Nanobody mutations against a Portunus trituberculatus HTH psq-type domain-containing protein

The target is an HTH psq-type domain-containing protein from Portunus trituberculatus, possibly a single domain of it.

Target sequence: MAPKRPTPSTPSAAKKRKVLSLAQKMEVIESVEGGVGWTEAAKKFGLHEASVRTIYKARDKIRQSVH

Starting nanobody, numbered sequentially along the chain: QVQLVESGGGLVQAGDSLRLSCAASGRTSSYYTNGWFRQALGKEREFVAVITSSVGFTYYTDSVKGRFTISRDNAKNTVYLQMNSLKPEDTAVYYCARKEPRGPFNPNDLDEWDYWGQGTQVTVSS

The two are predicted to dock like this:
């Protein structure tokens, strides 16, 4: 049995990236469905416009993941 | 295929409150957007408020912010507009509307909305 090498766990001092929960993704989806445009939603949520479009395209899957 | 019926309009005095209802019937999707509009005599129909069906994102035109509240009761398939601190300028026929979500849209573009109610008159006397 080969030994496993642990991955270094020392945290980086690098600035943390924004990560959206499923609930926050639902807020993106429903903002768009309420009439907020791609650019305005991106600004509101701190996302690239492409990310907003990707979240919206995945809306059925995201909705199924939120009870 | 979807029918919308407004109710709750009437004649009130400035400062009064009134609650409008929009009952929906017929086959609907699981996800939709509801709106309220109004049309004063001699003016174009204008956007008032919107609510979405799951999270309940809301947005209001500036002239009603803080006075009007849109809400929903999904069990009754009904959308409400609570109108407080009414002014003579709020006098209009109020319409509810519903659309299926198709991506970003301009709520003020009346052609975006798939279904409309018949309207209910609200008259606010000074």
């Amino acid at each position: 049995m080969a030994p496993k090498r642990p991955t270094p766990s020392t945290p980086s001092a690098a600035k943390k990236r924004k990560v959206l929960s499923l609930a926050q993704k639902m807020e993106v989806i429903e903002s768009v469905e309420g009439g907020v445009g791609w650019t305005e939603a991106a600004k509101k949520f701190g996302l690239h416009e492409a990310s907003v479009r990707t979240i919206y395209k995945a809306r059925d899957k995201i909705r199924q993941s939120v009870h | 295929q979807v029918q919308l019926v407004e109710s709750g309009g009437g004649l009130v005095q400035a400062g009064d409150s009134l609650r409008l209802s929009c009952a929906a019937s017929g086959r609907t999707s699981s996800y939709y957007t509801n709106g309220w509009f109004r049309q004063a005599l001699g003016k174009e129909r204008e956007f008032v408020a919107v609510i979405t069906s799951s999270v309940g994102f809301t947005y209001y035109t500036d002239s009603v912010k803080g006075r009007f509240t849109i809400s929903r009761d999904n069990a009754k398939n009904t959308v409400y507009l609570q109108m407080n601190s009414l002014k003579p300028e709020d006098t209009a026929v109020y319409y509810c509307a519903r659309k299926e979500p198709r991506g970003p849209f301009n709520p003020n573009d009346l052609d975006e909305w798939d279904y409309w109610g018949q309207g209910t008159q609200v008259t606010v006397s000074s």

Every structure and binding effect described here is a computer prediction rather than a measurement.

Round 1. Problem: What happens when the starting nanobody receives p.Asn34Met in CDR1 and p.Val55Ile in CDR2? Solution: Predicted affinity rises, and this variant becomes the parent sequence. Like valine, Ile55 rests against target Met26 and Glu30 and hydrogen bonds to Glu30 through its backbone, but it also reaches Glu27. Its extra carbon plausibly covers more of this helix. Binder position 34 makes no lasting target contact with either residue, though neither mutation is tested alone.

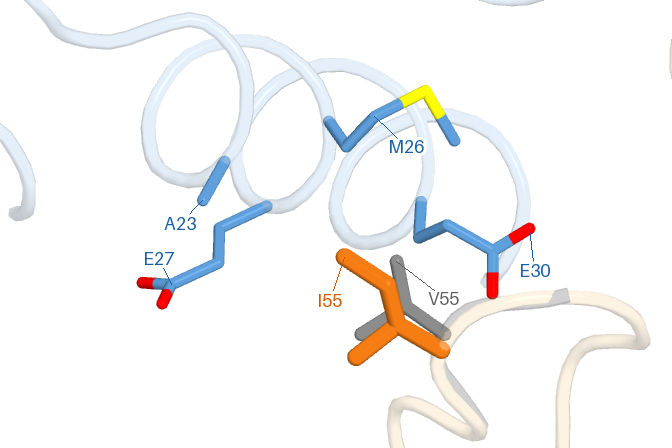
Binder p.Val55Ile beside target Met26, Glu27 and Glu30, with the old side chain gray, the new one orange and target residues blue. Only one of the repeated predictions is pictured each time, with dashes for its possible hydrogen bonds; only those that persist from model to model count as bonds in the text.

Round 2. Problem: How do p.Tyr31Trp in CDR1 and p.Ser54Arg in CDR2 compare with the parent sequence? Solution: The pair is inferior by the score and is dropped. Trp31 keeps tyrosine's contact with target Arg63 and adds Met26. Arg54 retains the backbone hydrogen bond to target Glu30 while reaching Met26 and Val66, and binder Phe105 picks up target Glu33. These added contacts do not explain the decline.

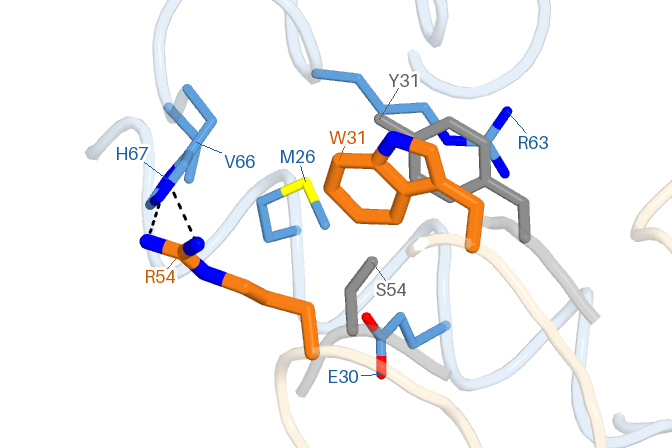
Binder p.Tyr31Trp and p.Ser54Arg near target Met26, Glu30, Arg63 and Val66.

Round 3. Problem: What follows from p.Gly103Asp in CDR3? Solution: Predicted affinity falls steeply, so the parent sequence stays. The backbone of Gly103 hydrogen bonds to target Tyr56, whereas the aspartate variant cannot be placed reliably on the target. A negative charge may be unwelcome so near target Glu33.

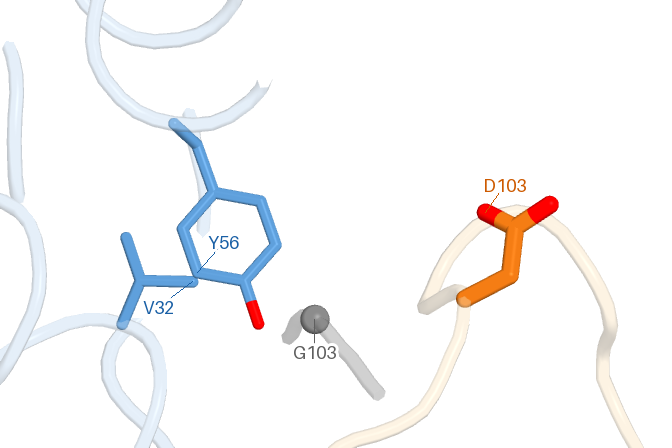
Binder p.Gly103Asp with target Val32 and Tyr56.

Round 4. Problem: What is the effect of combining p.Thr52His in CDR2 with p.Phe105Thr in CDR3? Solution: Predicted affinity is far lower, and both are discarded. In the parent sequence, Thr52 hydrogen bonds to target Glu30 and touches Glu33, while Phe105 lies over target Gly34 and Gly35. The variant has no dependable binding mode. Histidine might crowd the helix, or threonine might lack the broad face needed to cover glycines.

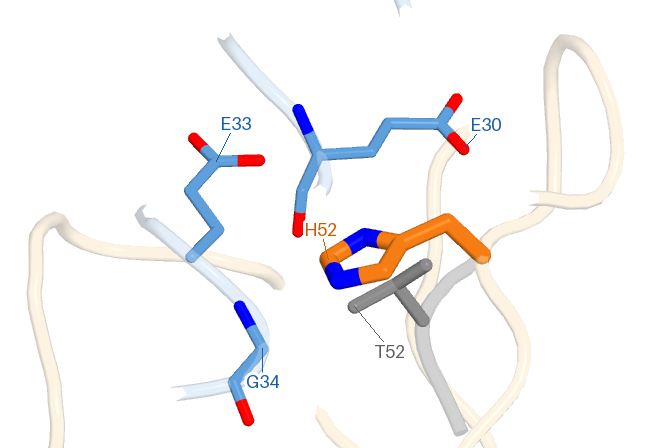
Binder p.Thr52His near target Glu30, Glu33 and Gly34.

Round 5. Problem: How does the binder fare with p.Thr33Asn in CDR1 and p.Ser53Met in CDR2? Solution: It is much inferior by the score, and the parent sequence stands. Thr33 hydrogen bonds to the backbone of target Glu33, and Ser53 only grazes target Glu30. After mutation the complex is uncertain. Asparagine may miss the geometry of threonine's hydroxyl, although the bulk of methionine could also be responsible.

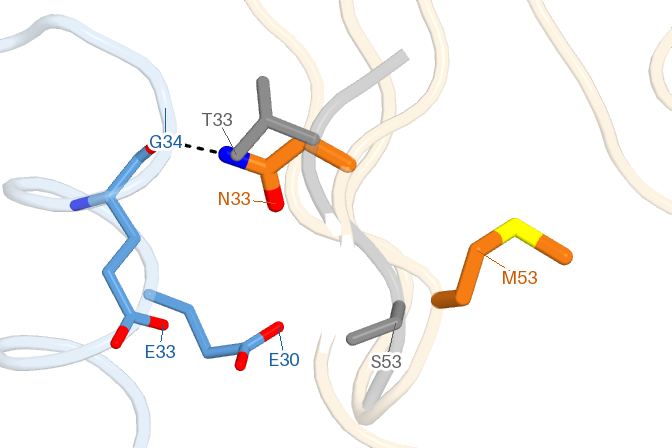
Binder p.Thr33Asn and p.Ser53Met by target Glu30, Glu33 and Gly34.

Round 6. Problem: What do p.Gly103Asn and p.Pro107Tyr do together in CDR3? Solution: Predicted affinity is higher, and both enter the parent sequence. Pro107 simply leans on target Gly35; Tyr107 covers Gly35 and Val36 and makes a backbone-to-backbone hydrogen bond with Gly35. Proline lacks an amide hydrogen, so replacing it plausibly enables this pairing. Asn103 gives up glycine's bond to target Tyr56 and just brushes Val32, Glu33 and Tyr56. Its acceptance fits the idea that aspartate's charge was the trouble, unless Tyr107 masks a cost. Elsewhere, binder Thr33, Phe57 and Tyr59 gain contact with target Gly34, Lys44 and Val36, respectively. Binder Tyr31 leaves target Arg63, Thr52 leaves Glu33, and Ser54 loses its backbone bond to Glu30.

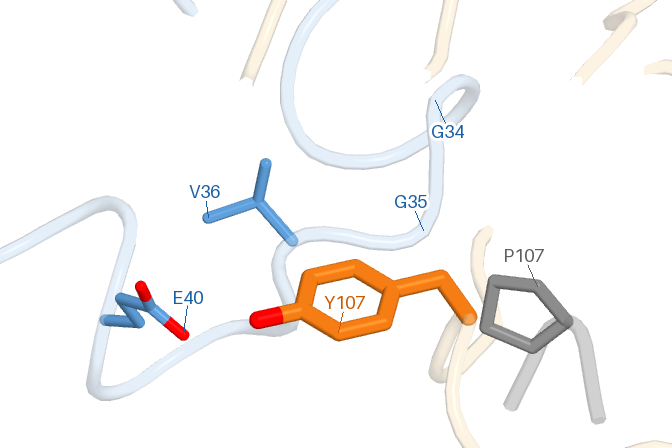
Binder p.Pro107Tyr alongside target Gly35, Val36 and Glu40.

Round 7. Problem: What does p.Thr33Pro do in CDR1? Solution: Predicted affinity falls sharply, and threonine is retained. Thr33 bonds to the backbone of target Glu33 and sits against Gly34; with proline, no convincing complex emerges. Proline has no hydroxyl to offer and restricts the binder's backbone, either of which could explain the loss.

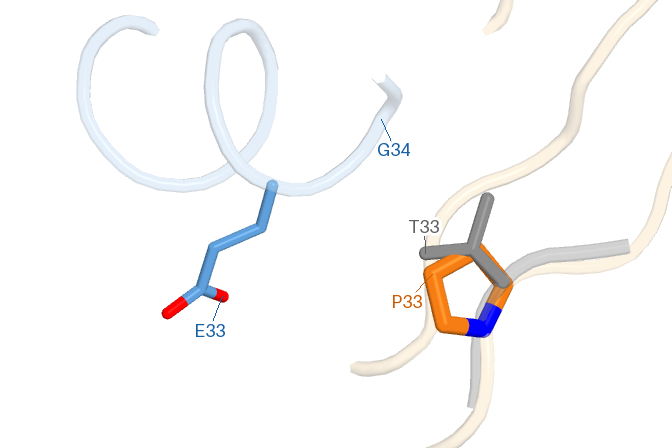
Binder p.Thr33Pro next to target Glu33 and Gly34.

Round 8. Problem: How does p.Pro104Ile in CDR3 affect the design? Solution: The variant is far inferior by the score and is set aside. Pro104 nestles against target Val32, Trp38 and Tyr56, but the isoleucine variant finds no reliable placement. Since both residues are nonpolar, proline's compact ring or its hold on the loop's shape probably matters.

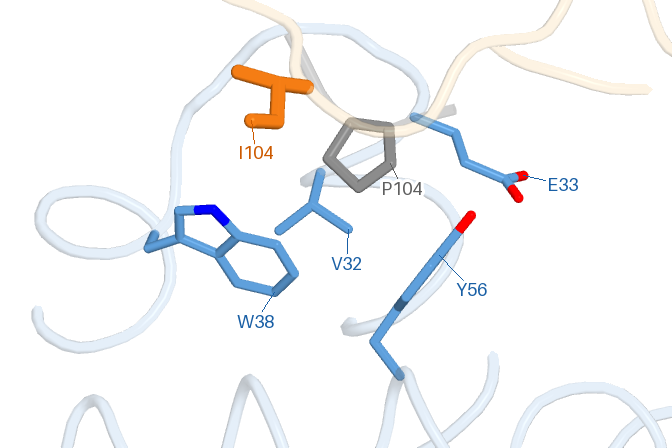
Binder p.Pro104Ile among target Val32, Trp38 and Tyr56.

Round 9. Problem: What results from p.Tyr59Asn in CDR2? Solution: Predicted affinity is much lower, leaving the parent sequence unchanged. Tyr59 lies against target Val36 and hydrogen bonds to Glu40, and the asparagine variant has no well-defined binding mode. Asparagine can donate hydrogen bonds, but it is probably too short and has no ring to cover the valine.

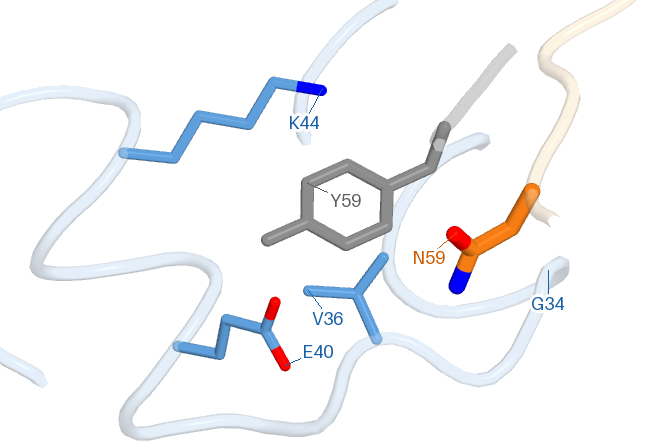
Binder p.Tyr59Asn facing target Val36, Glu40 and Lys44.

Round 10. Problem: Where do p.Ser54Asn in CDR2 and p.Tyr107Asn in CDR3 leave the binder? Solution: Predicted affinity falls a long way, and neither is kept. Ser54 now hardly meets target Glu30, while Tyr107 covers target Gly35 and Val36 and pairs with the Gly35 backbone. The variant's position is unresolved. Asparagine could in principle keep that backbone bond, so the missing ring is a reasonable suspect, although position 54 may contribute.

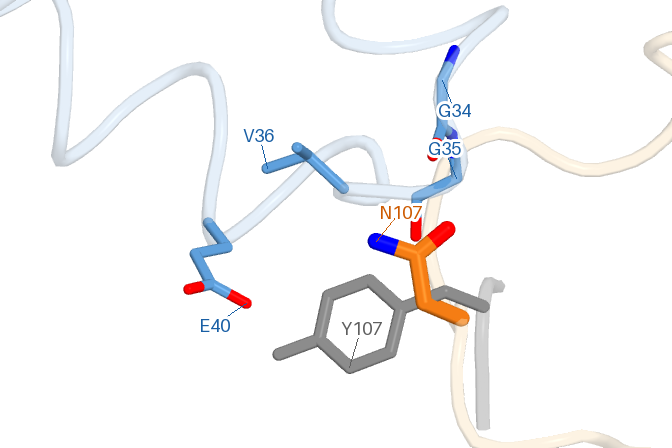
Binder p.Tyr107Asn near target Gly35, Val36 and Glu40.

Round 11. Problem: What comes of p.Thr33Arg in CDR1 with p.Phe57Tyr in CDR2? Solution: This combination is greatly inferior by the score and is rejected. Thr33 normally bonds to the backbone of target Glu33, and Phe57 fits against target Glu30, Ser31, Val36 and Lys44. No trustworthy arrangement is found for the variant. Arginine may be too large for threonine's place, and tyrosine's hydroxyl may lack room; the two effects cannot be separated.

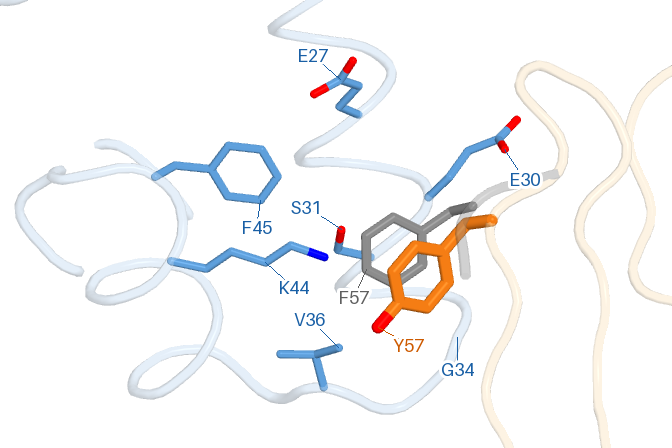
Binder p.Phe57Tyr amid target Glu30, Ser31, Val36 and Lys44.

Round 12. Problem: How does CDR3 respond to p.Pro104Gln plus p.Tyr107Leu? Solution: Predicted affinity is far lower, so the parent sequence continues. The proline against target Val32, Trp38 and Tyr56 and the tyrosine over target Gly35 and Val36 are both gone, and the docking becomes uncertain. Round 8 suggests that losing Pro104 could suffice, so this says little about leucine itself.

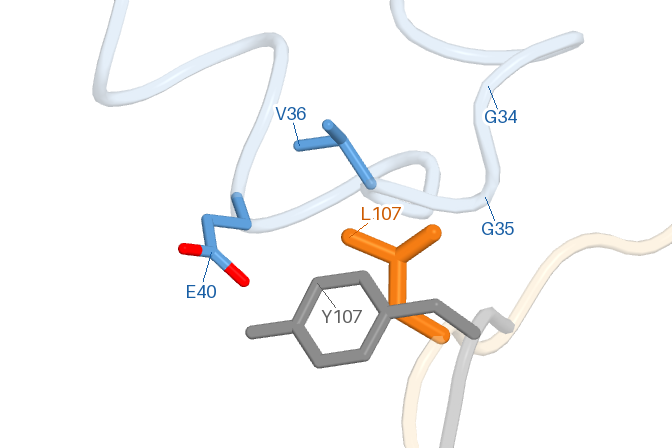
Binder p.Tyr107Leu beside target Gly35, Val36 and Glu40.

Round 13. Problem: What is the outcome of p.Tyr59Asp in CDR2? Solution: Predicted affinity falls heavily, and tyrosine stays. With the ring against target Val36 and the bond to Glu40 removed, the binder has no clear placement. Aspartate might repel Glu40, but neutral asparagine also fares badly, so losing tyrosine is the simpler explanation.

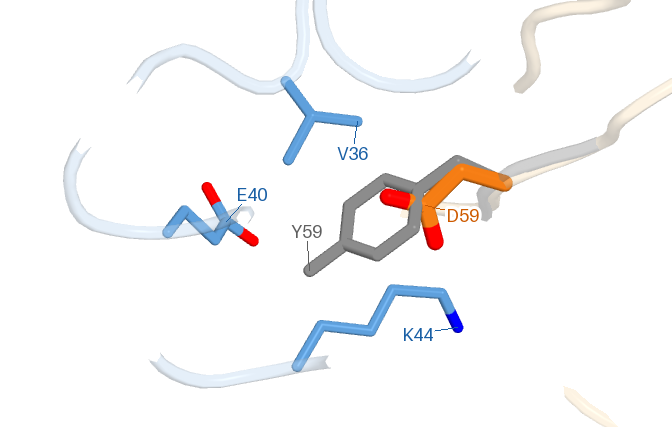
Binder p.Tyr59Asp with target Val36, Glu40 and Lys44.

Round 14. Problem: And what of p.Tyr59Leu at the same CDR2 position? Solution: It is far inferior by the score and is not adopted. The modelled complex is again unreliable. Leucine offers a nonpolar surface for target Val36 but cannot hydrogen bond to Glu40. Together, the substitutions here suggest that the site needs tyrosine's combination of reach, ring and hydroxyl.

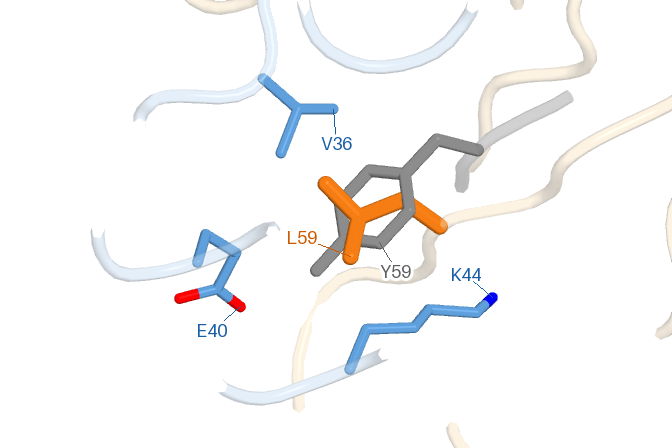
Binder p.Tyr59Leu opposite target Val36, Glu40 and Lys44.

Round 15. Problem: What difference does p.Ser30Gly make in CDR1? Solution: Predicted affinity is much lower, and serine remains. Binder Ser30 has no persistent contact with the target, yet the glycine variant lacks a credible binding mode. Contacts cannot account for this; glycine may make the loop too flexible.

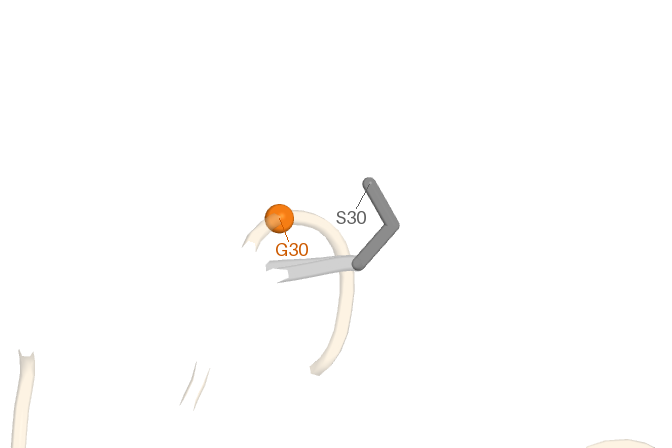
Binder p.Ser30Gly, with no target residue near enough to draw.

Round 16. Problem: How do p.Ile55Met in CDR2 and p.Arg102Gly in CDR3 perform together? Solution: Predicted affinity falls markedly, and the pair is abandoned. Ile55 covers target Met26, Glu27 and Glu30. Arg102 lies against target Glu33, though also near the like charge of target Arg63. The variant cannot be positioned with confidence. Losing either isoleucine's branched shape or a positive charge beside the acidic helix could be the cause.

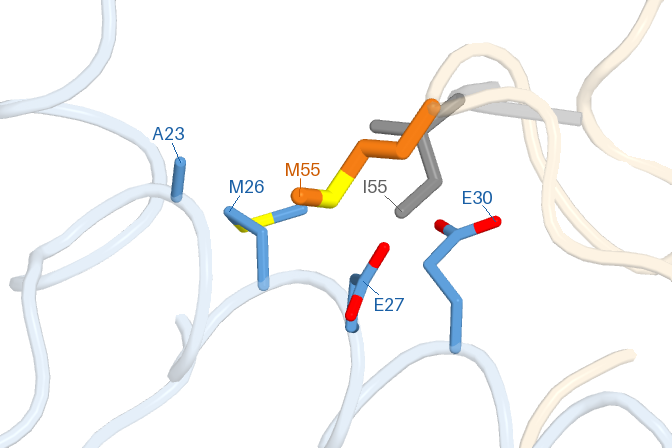
Binder p.Ile55Met by target Met26, Glu27 and Glu30.

Round 17. Problem: What happens with p.Ile55Arg alone in CDR2? Solution: Predicted affinity is far lower, so isoleucine is kept. The binder shifts, and Arg55 only skims target Glu30, losing isoleucine's packing on Met26, Glu27 and Glu30 and its backbone bond to Glu30. Despite the nearby acids, this spot seems to prefer a compact hydrophobic group, since glutamates also present nonpolar methylenes.

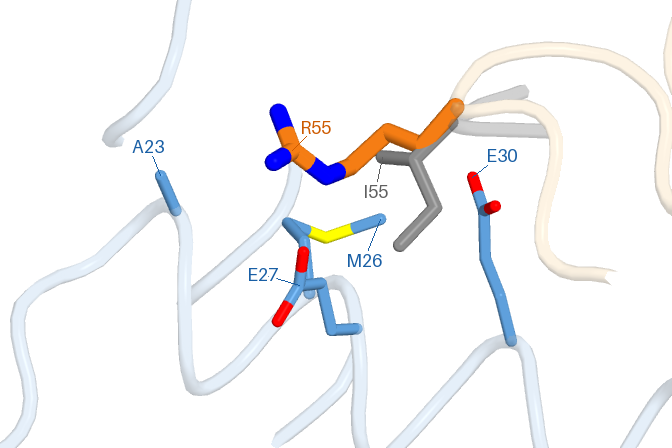
Binder p.Ile55Arg near target Met26, Glu27 and Glu30.

Round 18. Problem: What does p.Pro101Lys bring to CDR3? Solution: Predicted affinity rises greatly, and the variant becomes the parent sequence. Neither Pro101, at this stage, nor Lys101 holds a steady contact with the target. However, binder Tyr107 now packs against target Glu40 and hydrogen bonds to it, while binder Thr52 loses its packing and Ile55 its backbone bond to target Glu30. The benefit appears indirect: the loop may settle differently without proline, and a positive charge may suit the acidic surface.

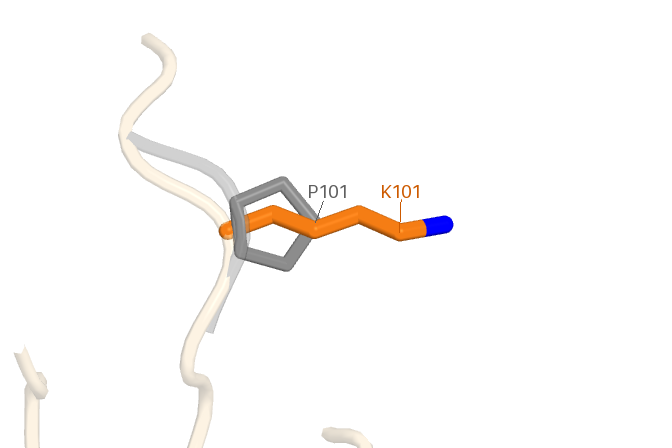
Binder p.Pro101Lys, with no target residue within drawing range.

Round 19. Problem: What is the effect of p.Tyr31Asn in CDR1 with p.Phe57Lys in CDR2? Solution: The variant is much inferior by the score, and the parent sequence is retained. Tyr31 only brushes target Glu30 and Glu33, whereas Phe57 is set against target Glu30, Ser31, Val36 and Lys44. No stable picture of the complex results. Lysine removes the ring and could repel Lys44, though a contribution from Asn31 cannot be excluded.

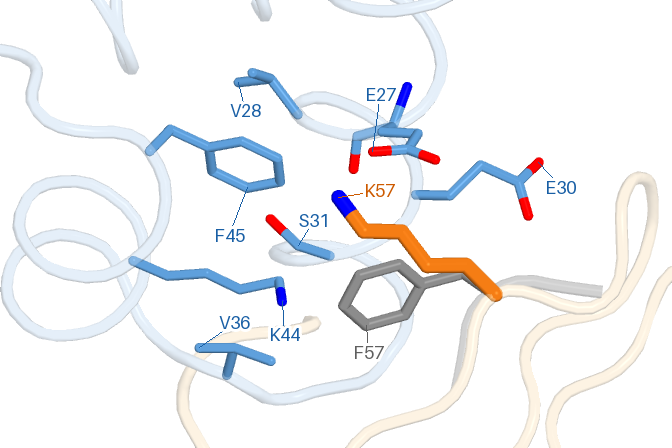
Binder p.Phe57Lys among target Glu30, Ser31, Val36 and Lys44.

The best design comes from round 18 and carries p.Asn34Met, p.Val55Ile, p.Pro101Lys, p.Gly103Asn and p.Pro107Tyr. Its predicted affinity is far higher than that of the starting nanobody, and its interface is modelled with confidence.

Final sequence: QVQLVESGGGLVQAGDSLRLSCAASGRTSSYYTMGWFRQALGKEREFVAVITSSIGFTYYTDSVKGRFTISRDNAKNTVYLQMNSLKPEDTAVYYCARKEKRNPFNYNDLDEWDYWGQGTQVTVSS

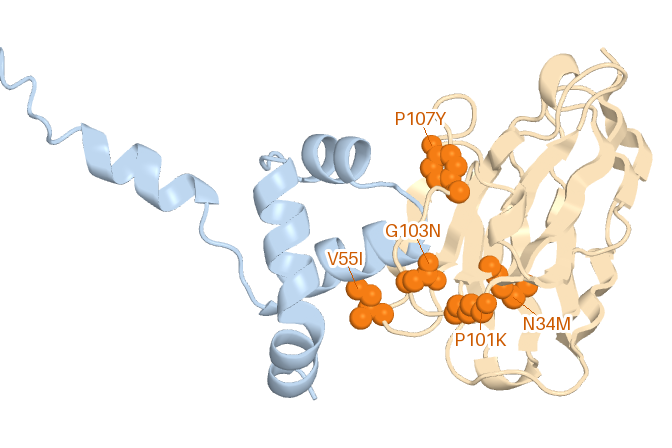
The whole final complex, with the target pale blue, the binder pale orange and side chains that differ from the start as orange spheres.

Along the target helix from Met26 to Gly34, the predictions favor small hydroxyl residues and close nonpolar packing. Binder Thr33 bonds to the backbone of target Glu33, Thr52 and Ser54 bond to Glu30, and Ile55 covers Met26, Glu27 and Glu30. Binder Arg102 supplies salt bridges to target Glu30 and Glu33 in the final model.

Around the target's Gly35 and Val36 loop, they favor aromatic rings. Binder Phe57 spans the helix, Val36 and Lys44; Phe105 covers the glycines; and Tyr59 and Tyr107 each combine packing on Val36 with a hydrogen bond to Glu40. The backbones of Phe105 and Tyr107 pair with those of target Val32 and Gly35, while Pro104 fits against target Val32, Trp38 and Tyr56. Away from direct contact, serine is preferred to glycine at binder position 30 and lysine to proline at 101.

The predictions argue against replacing binder Thr33, Tyr59 or Pro104, and against aspartate at 103 or arginine at 55. Evidence for keeping Thr52, Phe57, Arg102, Phe105 and Tyr107 is less direct, because it comes from paired mutations. Extra bulk or positive charge is not favored for its own sake, even on this acidic surface.